# Mutating a 68-residue minibinder against a Pseudomonas 5' nucleotidase, edit by edit

The target is a 5' nucleotidase of the NT5C type from Pseudomonas; the sequence may be a single domain of it.

Target sequence: MGARLYPKTPRVYLDQDGPLFDFEAGAKSRGMSFEHYKQMAGAFISLEVTKGAIEAVQSIWDMGYEPWVMTKAPDSNPYAATEKLLSINTHFPSLRGRVDITSDKGKGRSCDFLVDDHPEWANASNFNGTVILFKDNWPEILEILYRHKP

Starting design, the first parent: MRRITFDESVAYLEAKGKSPFRNENGEPITLDEYKDLLREVLSEKFPDYEIIVEVIDQGSTQVYLKKK

Modelled complex:
Amino acid sequence: MGARLYPKTPRVYLDQDGPLFDFEAGAKSRGMSFEHYKQMAGAFISLEVTKGAIEAVQSIWDMGYEPWVMTKAPDSNPYAATEKLLSINTHFPSLRGRVDITSDKGKGRSCDFLVDDHPEWANASNFNGTVILFKDNWPEILEILYRHKP
Amino acid sequence: MRRITFDESVAYLEAKGKSPFRNENGEPITLDEYKDLLREVLSEKFPDYEIIVEVIDQGSTQVYLKKK
């Protein structure tokens, strides 16, 4: 029973809009700009799951990571934080209790990853680990994570 | 039953030129596609075994060989 040389469970933090839920499709289906749709009660609870996201979370668990959500709720929408939490609890039950709703993504550990489609926002460029840009590319991201898995 | 780890599953798939993350259309592989692919590849490798694939509460996929 030797000691481990590396933190036991690196985390993969997942932005909610983009990697897990398709905000763009939601806004387009309503004929609204992203800025207007973000302000709307019901906008976040009504979003569809991103293609491949459920399988991606399963693969991240299988690789030995601990997946988490790290997401910002728009200040102008008092319903957003609750809706985001409910959406996670409904569609990604393995992520229940692993949701960090924050305006500051400049955290985590050096061994952690952040998958985000806008790392220029919410201080995500200062994330303490590795930032992976999401561009509807779950298979590519999973390959990167697999190569770096614990 | 004998458990097949995720690393072993990936190795068996890659030995057959298959991806664990991408289907033949280049799109994200679905869970059903992944299960079918694993059953195909593992049943060829282990013909005397039934291939059991389960999803558990933490989101992990568990793969087992059960002797027929």

Every structure and every binding effect described here was computed, not measured in a lab.

## Helix 1 and the loops beside it

The first mutant combined valine 10 to lysine, phenylalanine 21 to alanine and serine 60 to aspartate. It was predicted to impair binding severely, so the starting design remained the parent. In that parent, the binder's Val10 on helix 1 packed on the target's Tyr146, while Phe21, in the following loop, covered Met63, Pro139, Leu142, Glu143 and Tyr146. Ser60 only grazed Trp61 and Asp62. The mutant gave no reliable docked structure, so its new contacts can't be read. A likely factor is alanine's small size, which leaves little to fill the space of a phenylalanine, but the three edits can't be separated.

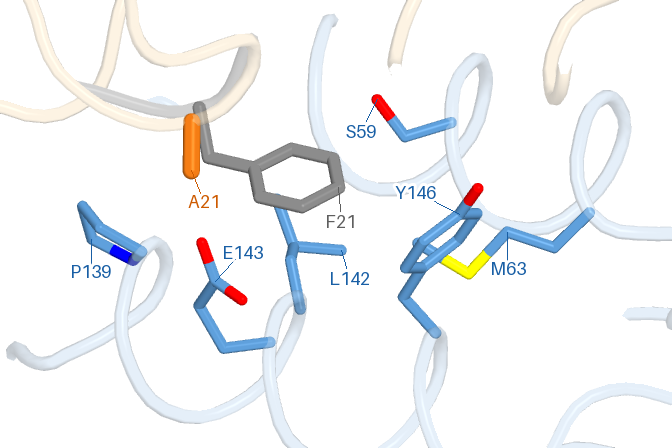
Phenylalanine 21 to alanine, with the old side chain gray, the new one orange and the target's Ser59, Met63, Pro139, Leu142, Glu143 and Tyr146 blue; the mutant is laid onto the parent's pose. In every panel, a dashed line is a polar contact in that particular model; the text goes by what most predictions agree on, which may be fewer bonds.

From the same parent came phenylalanine 6 to tyrosine, aspartate 7 to alanine and glutamate 27 to arginine. This mutant fell far behind in the prediction and was dropped. Phe6 had packed on the target's Asp62, Met63 and Tyr146. Its helix 1 neighbor Asp7 had hydrogen-bonded to Tyr146 and formed a salt bridge with Lys149, and Glu27, in the loop before helix 2, had paired with Lys51. Again the model settled on no dependable pose. Charge offers a plausible reason: alanine can't pair with Lys149, and arginine would repel Lys51.

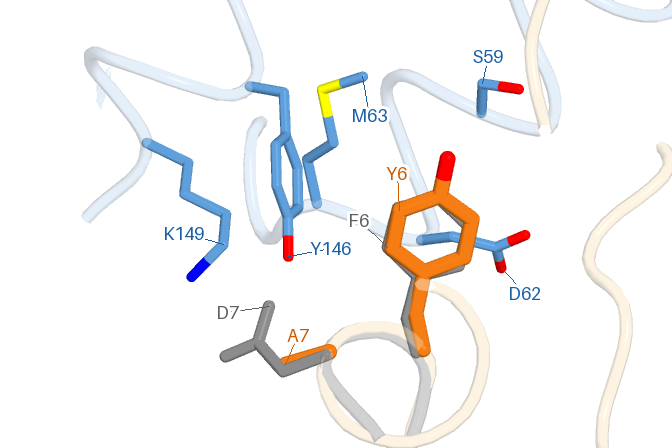
Phenylalanine 6 to tyrosine and aspartate 7 to alanine near the target's Ser59, Asp62, Met63, Tyr146 and Lys149, with the mutant laid onto the parent's pose.

The next mutant carried valine 10 to isoleucine, glutamate 27 to glutamine and serine 60 to glutamate. It, too, was predicted to be highly damaging, and the starting design stayed the parent. Isoleucine is only slightly larger than the valine that packed on Tyr146, and glutamine keeps glutamate's approximate size while losing the charge that paired with Lys51. Ser60 had made only slight contact, with Trp61 and Asp62. One possible problem is glutamate 60, whose negative charge would sit near the target's Asp62. With no trustworthy pose, that stays a guess.

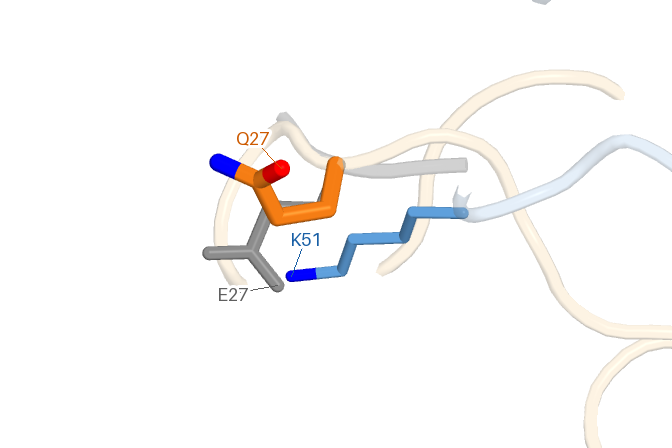
Glutamate 27 to glutamine beside the target's Lys51, with the mutant laid onto the parent's pose.

## Helix 2 and the Gln58 loop

Tyrosine 34 to lysine, isoleucine 56 to threonine and glutamine 58 to asparagine were made together. This mutant outperformed the starting design in silico and became the parent, with all three edits carried forward. The contacts don't explain why. Tyr34, on helix 2, had no steady target contact, and Lys34 merely brushed Ser59. Position 56 touched nothing steadily before or after. Gln58 had packed on Trp61 and hydrogen-bonded to it through its backbone; Asn58 lost both and only grazed Ser94. The gain belongs to the set, not to any one edit.

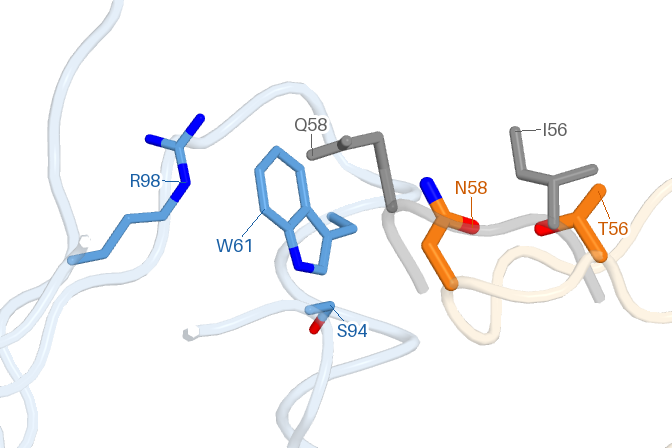
Glutamine 58 to asparagine and isoleucine 56 to threonine, with the target's Trp61, Ser94 and Arg98.

Leucine 31 to asparagine was then tested alone. It came out ahead in the prediction and was kept in the new parent. In the previous parent, Leu31 on helix 2 had made only light contact with the target's Glu55 and Gln58. Asn31 packed on Glu55, hydrogen-bonded to it through its backbone, and reached Gln58 with a side-chain hydrogen bond. The polar amide probably suits these two polar neighbors, and here the predicted benefit can be assigned to a single edit.

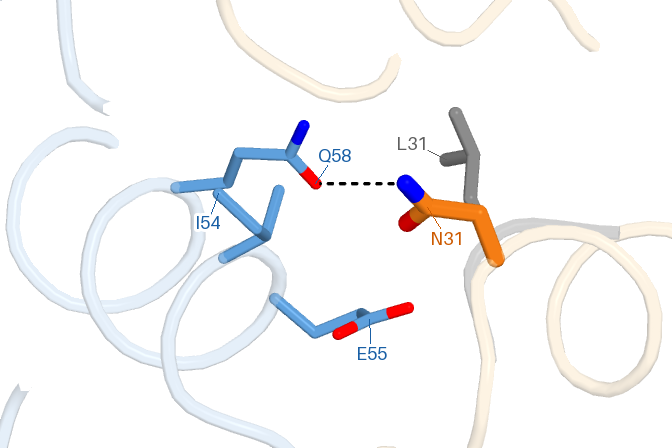
Leucine 31 to asparagine on helix 2, near the target's Ile54, Glu55 and Gln58.

## Phe21 and the loop into helix 2

The following mutant had phenylalanine 6 to tyrosine, phenylalanine 21 to leucine and asparagine 31 to arginine. It was predicted to impair binding badly, and the parent was unchanged. Tyr6 kept the contacts of Phe6 and added Lys149, although Asp7 lost its hydrogen bond to Tyr146. Leu21 held on to Glu143 and Tyr146 but lost Met63, Pro139 and Leu142. Arg31 shifted to Gln58, giving up its contacts with Glu55. Pro28 moved off Lys51 and Gly52 toward Glu55 and Leu142, and Thr30 also packed on Glu55. The smaller, non-aromatic leucine may cover this patch poorly, though the arginine could share the blame.

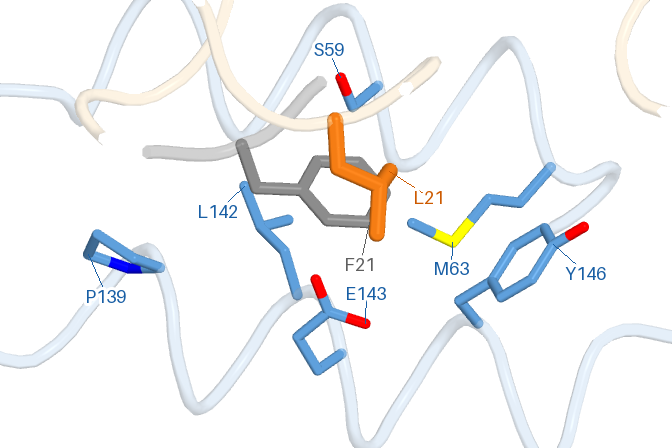
Phenylalanine 21 to leucine near the target's Ser59, Met63, Pro139, Leu142, Glu143 and Tyr146.

Glutamate 27 to asparagine was a single edit. It was predicted to be tolerated, with binding about the same, so the parent kept its glutamate. Glu27 had packed on Lys51 and formed a salt bridge with it; uncharged Asn27 only skimmed Lys51 and Pro139. By inference, this exposed-looking charge pair adds little to the predicted binding.

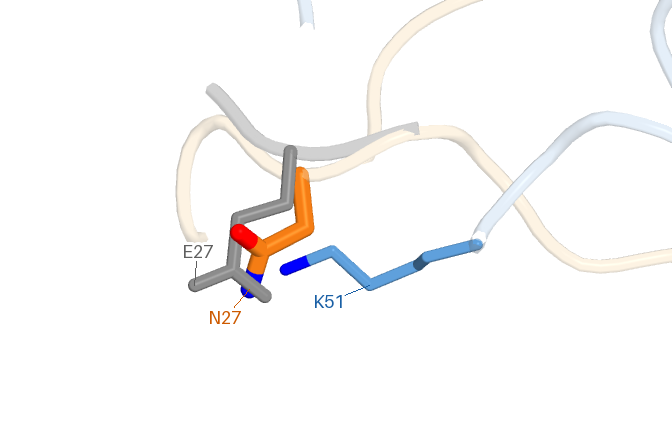
Glutamate 27 to asparagine beside the target's Lys51.

Serine 19 to methionine, phenylalanine 21 to arginine and proline 28 to isoleucine came next as a set. In silico the mutant underperformed its parent by a wide margin and was discarded. Ser19 had only brushed Glu143. Phe21 had its broad contact with Met63, Pro139, Leu142, Glu143 and Tyr146, and Pro28 packed on Lys51, Gly52 and Pro139. No pose was predicted with confidence. Arginine could in principle pair with Glu143, but its charge is probably a poor match for the nonpolar part of this patch.

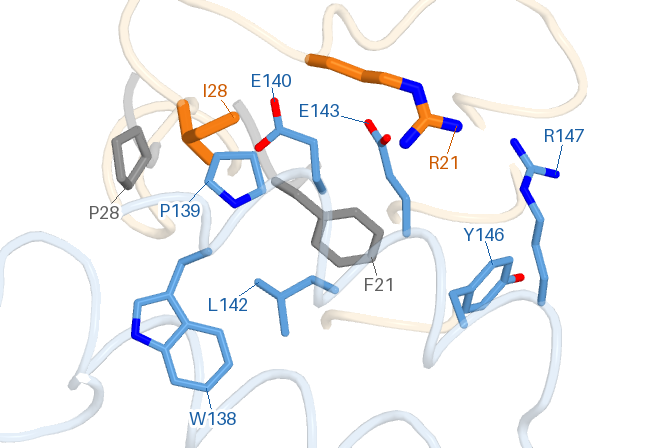
Phenylalanine 21 to arginine and proline 28 to isoleucine near the target's Trp138, Pro139, Glu140, Leu142, Glu143, Tyr146 and Arg147, with the mutant laid onto the parent's pose.

## Position 31 and the turn at position 60

One mutant joined asparagine 31 to leucine, serine 60 to proline and glutamine 62 to aspartate. It was predicted to improve binding and became the parent, so Leu31 returned alongside Pro60 and Asp62. Leu31 now packed on the target's Glu55 and Gln58, without the asparagine's hydrogen bonds. Pro60 packed on Trp61, replacing Ser60's hydrogen bond to the target's Asp62. The binder's residue 62 had no steady contact either way. Elsewhere, Ile29 and Lys34 packed on Glu55, and Lys34 formed a salt bridge with it, while Pro28 lost Gly52. Nonpolar contact with Trp61 plausibly helped, but the edits were not tested apart.

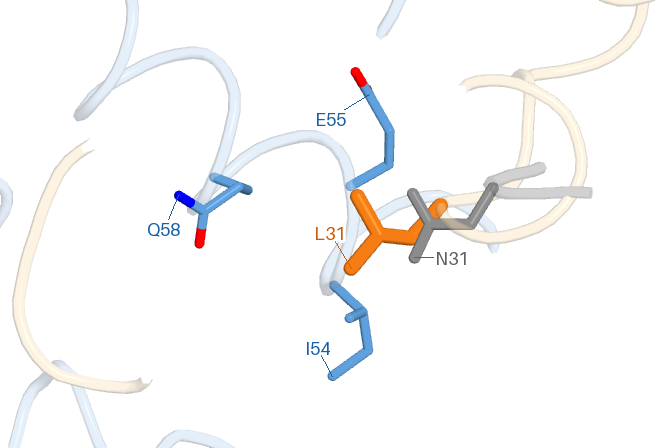
Asparagine 31 to leucine on helix 2, near the target's Ile54, Glu55 and Gln58.

## Asp7, Phe21 and Arg22

Aspartate 7 to isoleucine, phenylalanine 21 to tyrosine and arginine 22 to methionine were combined on this new parent. The mutant was predicted to be very damaging and was not kept. Ile7 had no steady contact, whereas Asp7 had bonded to Tyr146 and Lys149. The binder shifted: Tyr21 packed on Ser59, Asp62, Met63 and Tyr146, losing Pro139, Leu142 and Glu143. Met22 kept Arg22's contact with Pro139 and added Leu142. Phe6 lost Met63 and Tyr146, and Val10 lost Tyr146. New contacts from Glu14, Pro28 and Thr30 did not make up for this. An isoleucine can't replace aspartate's charge next to Lys149, which may be part of the cause.

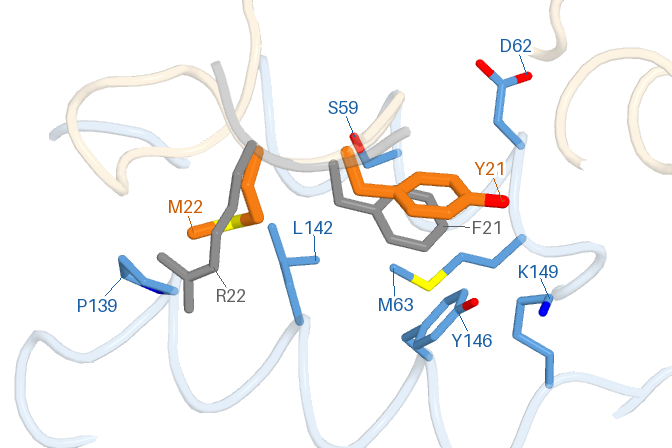
Phenylalanine 21 to tyrosine and arginine 22 to methionine near the target's Ser59, Asp62, Met63, Pro139, Leu142, Tyr146 and Lys149, with the old binder laid onto the new pose.

Another mutant changed the same three positions: aspartate 7 to proline, phenylalanine 21 to lysine and arginine 22 to valine. It came out far behind in the prediction, and the parent stood. The binder was placed differently on the target. Pro7 packed on Pro10 and Phe113, Lys21 packed on Asn128 and hydrogen-bonded to the backbone of Phe127, and Val22 touched nothing steadily. Losing both the acid at 7 and the aromatic ring at 21 likely removed much of what favored the original site.

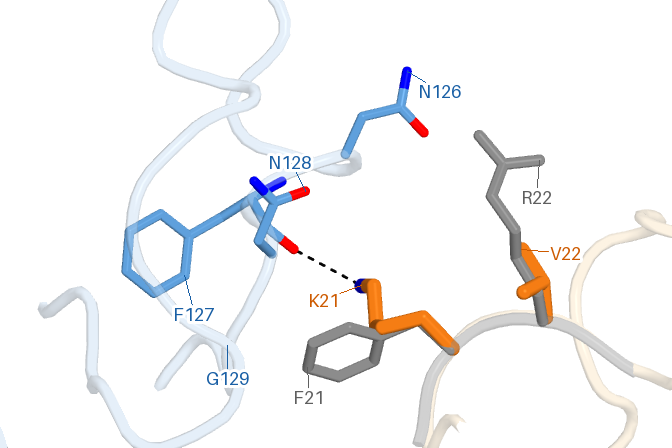
Phenylalanine 21 to lysine and arginine 22 to valine near the target's Asn126, Phe127, Asn128 and Gly129, with the old binder laid onto the new pose.

## Around Pro28, Lys34 and Thr61

Aspartate 7 to tyrosine, proline 28 to methionine and asparagine 58 to valine formed the next mutant. It was predicted to impair binding strongly, leaving the parent in place. Met28 actually gained contacts, packing on Glu55, Trp138, Pro139 and Leu142, but Pro28's contact with Lys51 went. Tyr7 lost both polar partners and just grazed Met63 and Pro150. Val58 touched Trp61 and Ser94 as lightly as Asn58 had. Arg22 gained a salt bridge with Glu143 and Lys34 one with Asp62, while Phe21 lost Pro139 and Glu27 lost Lys51. The uncharged tyrosine at 7 may have cost more than the new contacts returned.

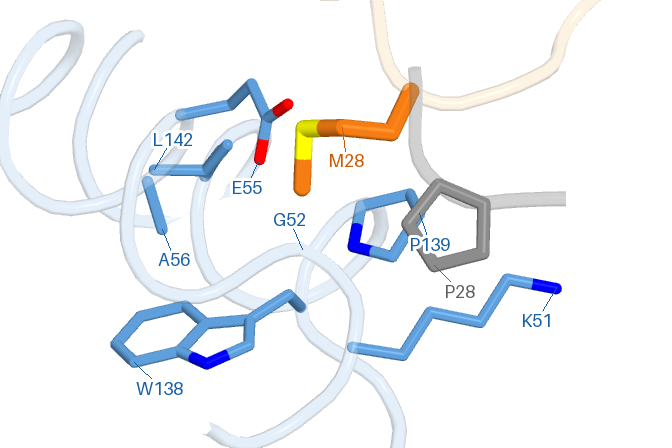
Proline 28 to methionine near the target's Lys51, Gly52, Glu55, Ala56, Trp138, Pro139 and Leu142.

Lysine 34 to valine, asparagine 58 to aspartate and threonine 61 to alanine were then made together. The mutant greatly underperformed in silico and was rejected. Lys34 had packed on Glu55, paired with its charge and hydrogen-bonded to Ser59. Thr61 had hydrogen-bonded to Gln58 and Asp62, the latter also through its backbone. None of the three new residues kept a steady contact, and the pose shifted, with Phe21, Pro28 and Ile29 each losing a contact. Valine and alanine can't form the side-chain polar bonds they replaced, which probably contributed.

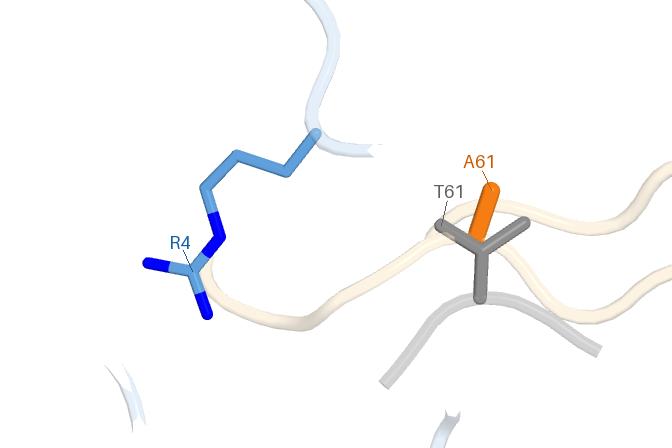
Threonine 61 to alanine near the target's Arg4, with the old binder laid onto the new pose.

## Helix 1, Pro28 and the Asn58 loop

Phenylalanine 6 to arginine, aspartate 7 to glutamate and proline 60 to tyrosine made up another mutant. It was predicted to be severely damaging, so the parent was retained. Phe6 had packed on Asp62, Met63 and Tyr146, Asp7 had bonded to Tyr146 and Lys149, and Pro60 had packed on Trp61. The replacement contacts are unknown because no pose was reliable. Glutamate keeps the negative charge, but its longer side chain may not fit the same place.

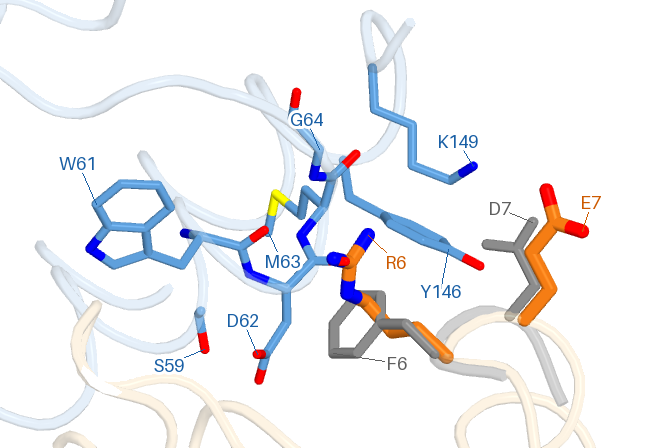
Phenylalanine 6 to arginine and aspartate 7 to glutamate near the target's Ser59, Trp61, Asp62, Met63, Gly64, Tyr146 and Lys149, with the mutant laid onto the parent's pose.

Proline 28 to glutamate was made alone. It was predicted to impair binding severely, and proline stayed. Pro28 had packed on Lys51 and Pro139. A negative charge near Lys51 might look attractive, yet no dependable pose resulted. Perhaps a charged side chain is a poor substitute for nonpolar packing on Pro139.

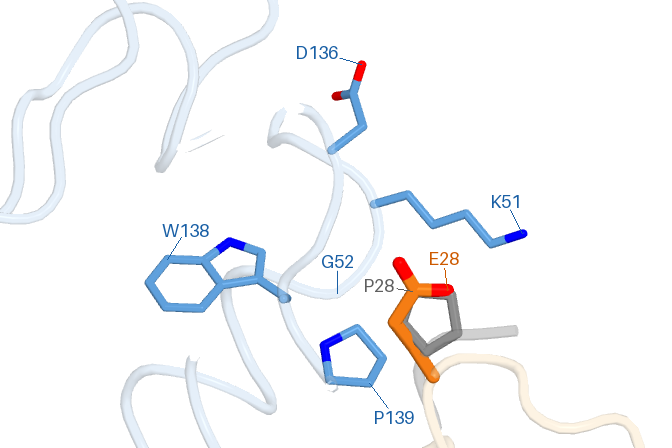
Proline 28 to glutamate near the target's Lys51, Gly52, Asp136, Trp138 and Pro139.

Aspartate 7 to threonine, valine 55 to alanine and asparagine 58 to serine were tested together. This mutant came out behind in the prediction, clearly though not drastically, and the parent was kept. Thr7 only grazed Tyr146 and Lys149. Ala55 lost Val55's packing on Gln58, and Ser58 still brushed Ser94 but no longer Trp61. Pro28 gained Gly52, while Glu27 lost its packing on Lys51. Threonine's lack of charge beside Lys149 is a reasonable partial explanation.

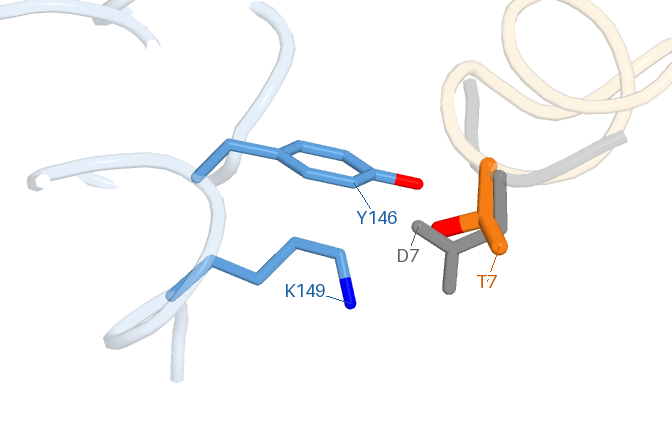
Aspartate 7 to threonine near the target's Tyr146 and Lys149.

## The best design and what this target wants

The overall best is the parent that gained Leu31, Pro60 and Asp62, which also carries Lys34, Thr56 and Asn58. It was predicted to bind far better than the starting design.

Best design: MRRITFDESVAYLEAKGKSPFRNENGEPITLDEKKDLLREVLSEKFPDYEIIVEVTDNGPTDVYLKKK

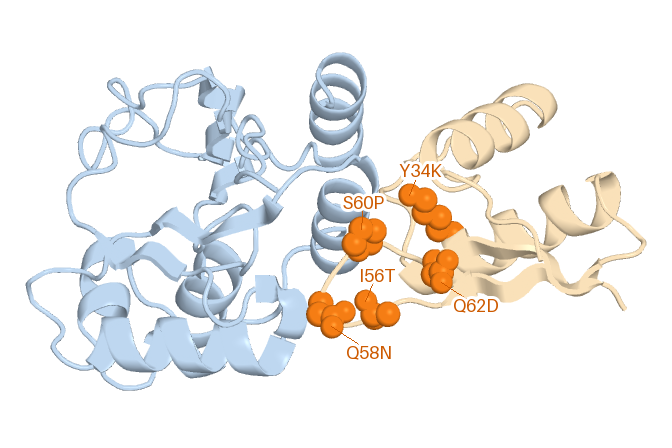
The whole complex, with the target pale blue, the binder pale orange and the side chains that differ from the starting design as orange spheres.

The predictions favor keeping a nonpolar, aromatic patch against the target's Met63, Pro139, Leu142 and Tyr146. Phe21 is its broadest contact: alanine, leucine, arginine, tyrosine and lysine all appeared in much weaker mutants, though always with other edits. Phe6 and Val10 support it, and their replacements also failed only in company.

At position 7, the predictions favor aspartate, which can reach both Tyr146 and Lys149. Six replacements, including glutamate, all came in mutants that did worse, but none was tested alone. Pro28 has firmer support, since glutamate alone was severely damaging there. Glu27 looks more flexible: asparagine alone changed little.

Near Glu55 and Gln58, position 31 accepted both asparagine and leucine in improved designs, so neither is a clear winner. Lys34 suits the acidic Glu55, and Thr61 offers polar contacts to Gln58 and Asp62; both were lost in one failed set. At position 60, proline against Trp61 appeared in an improved set, while aspartate, glutamate and tyrosine appeared in failed ones.

In short, the predictions favor an aromatic side chain at 21, an acid at 7, proline at 28 and a base at 34. They advise against putting charge into the nonpolar patch, or losing it beside Lys149.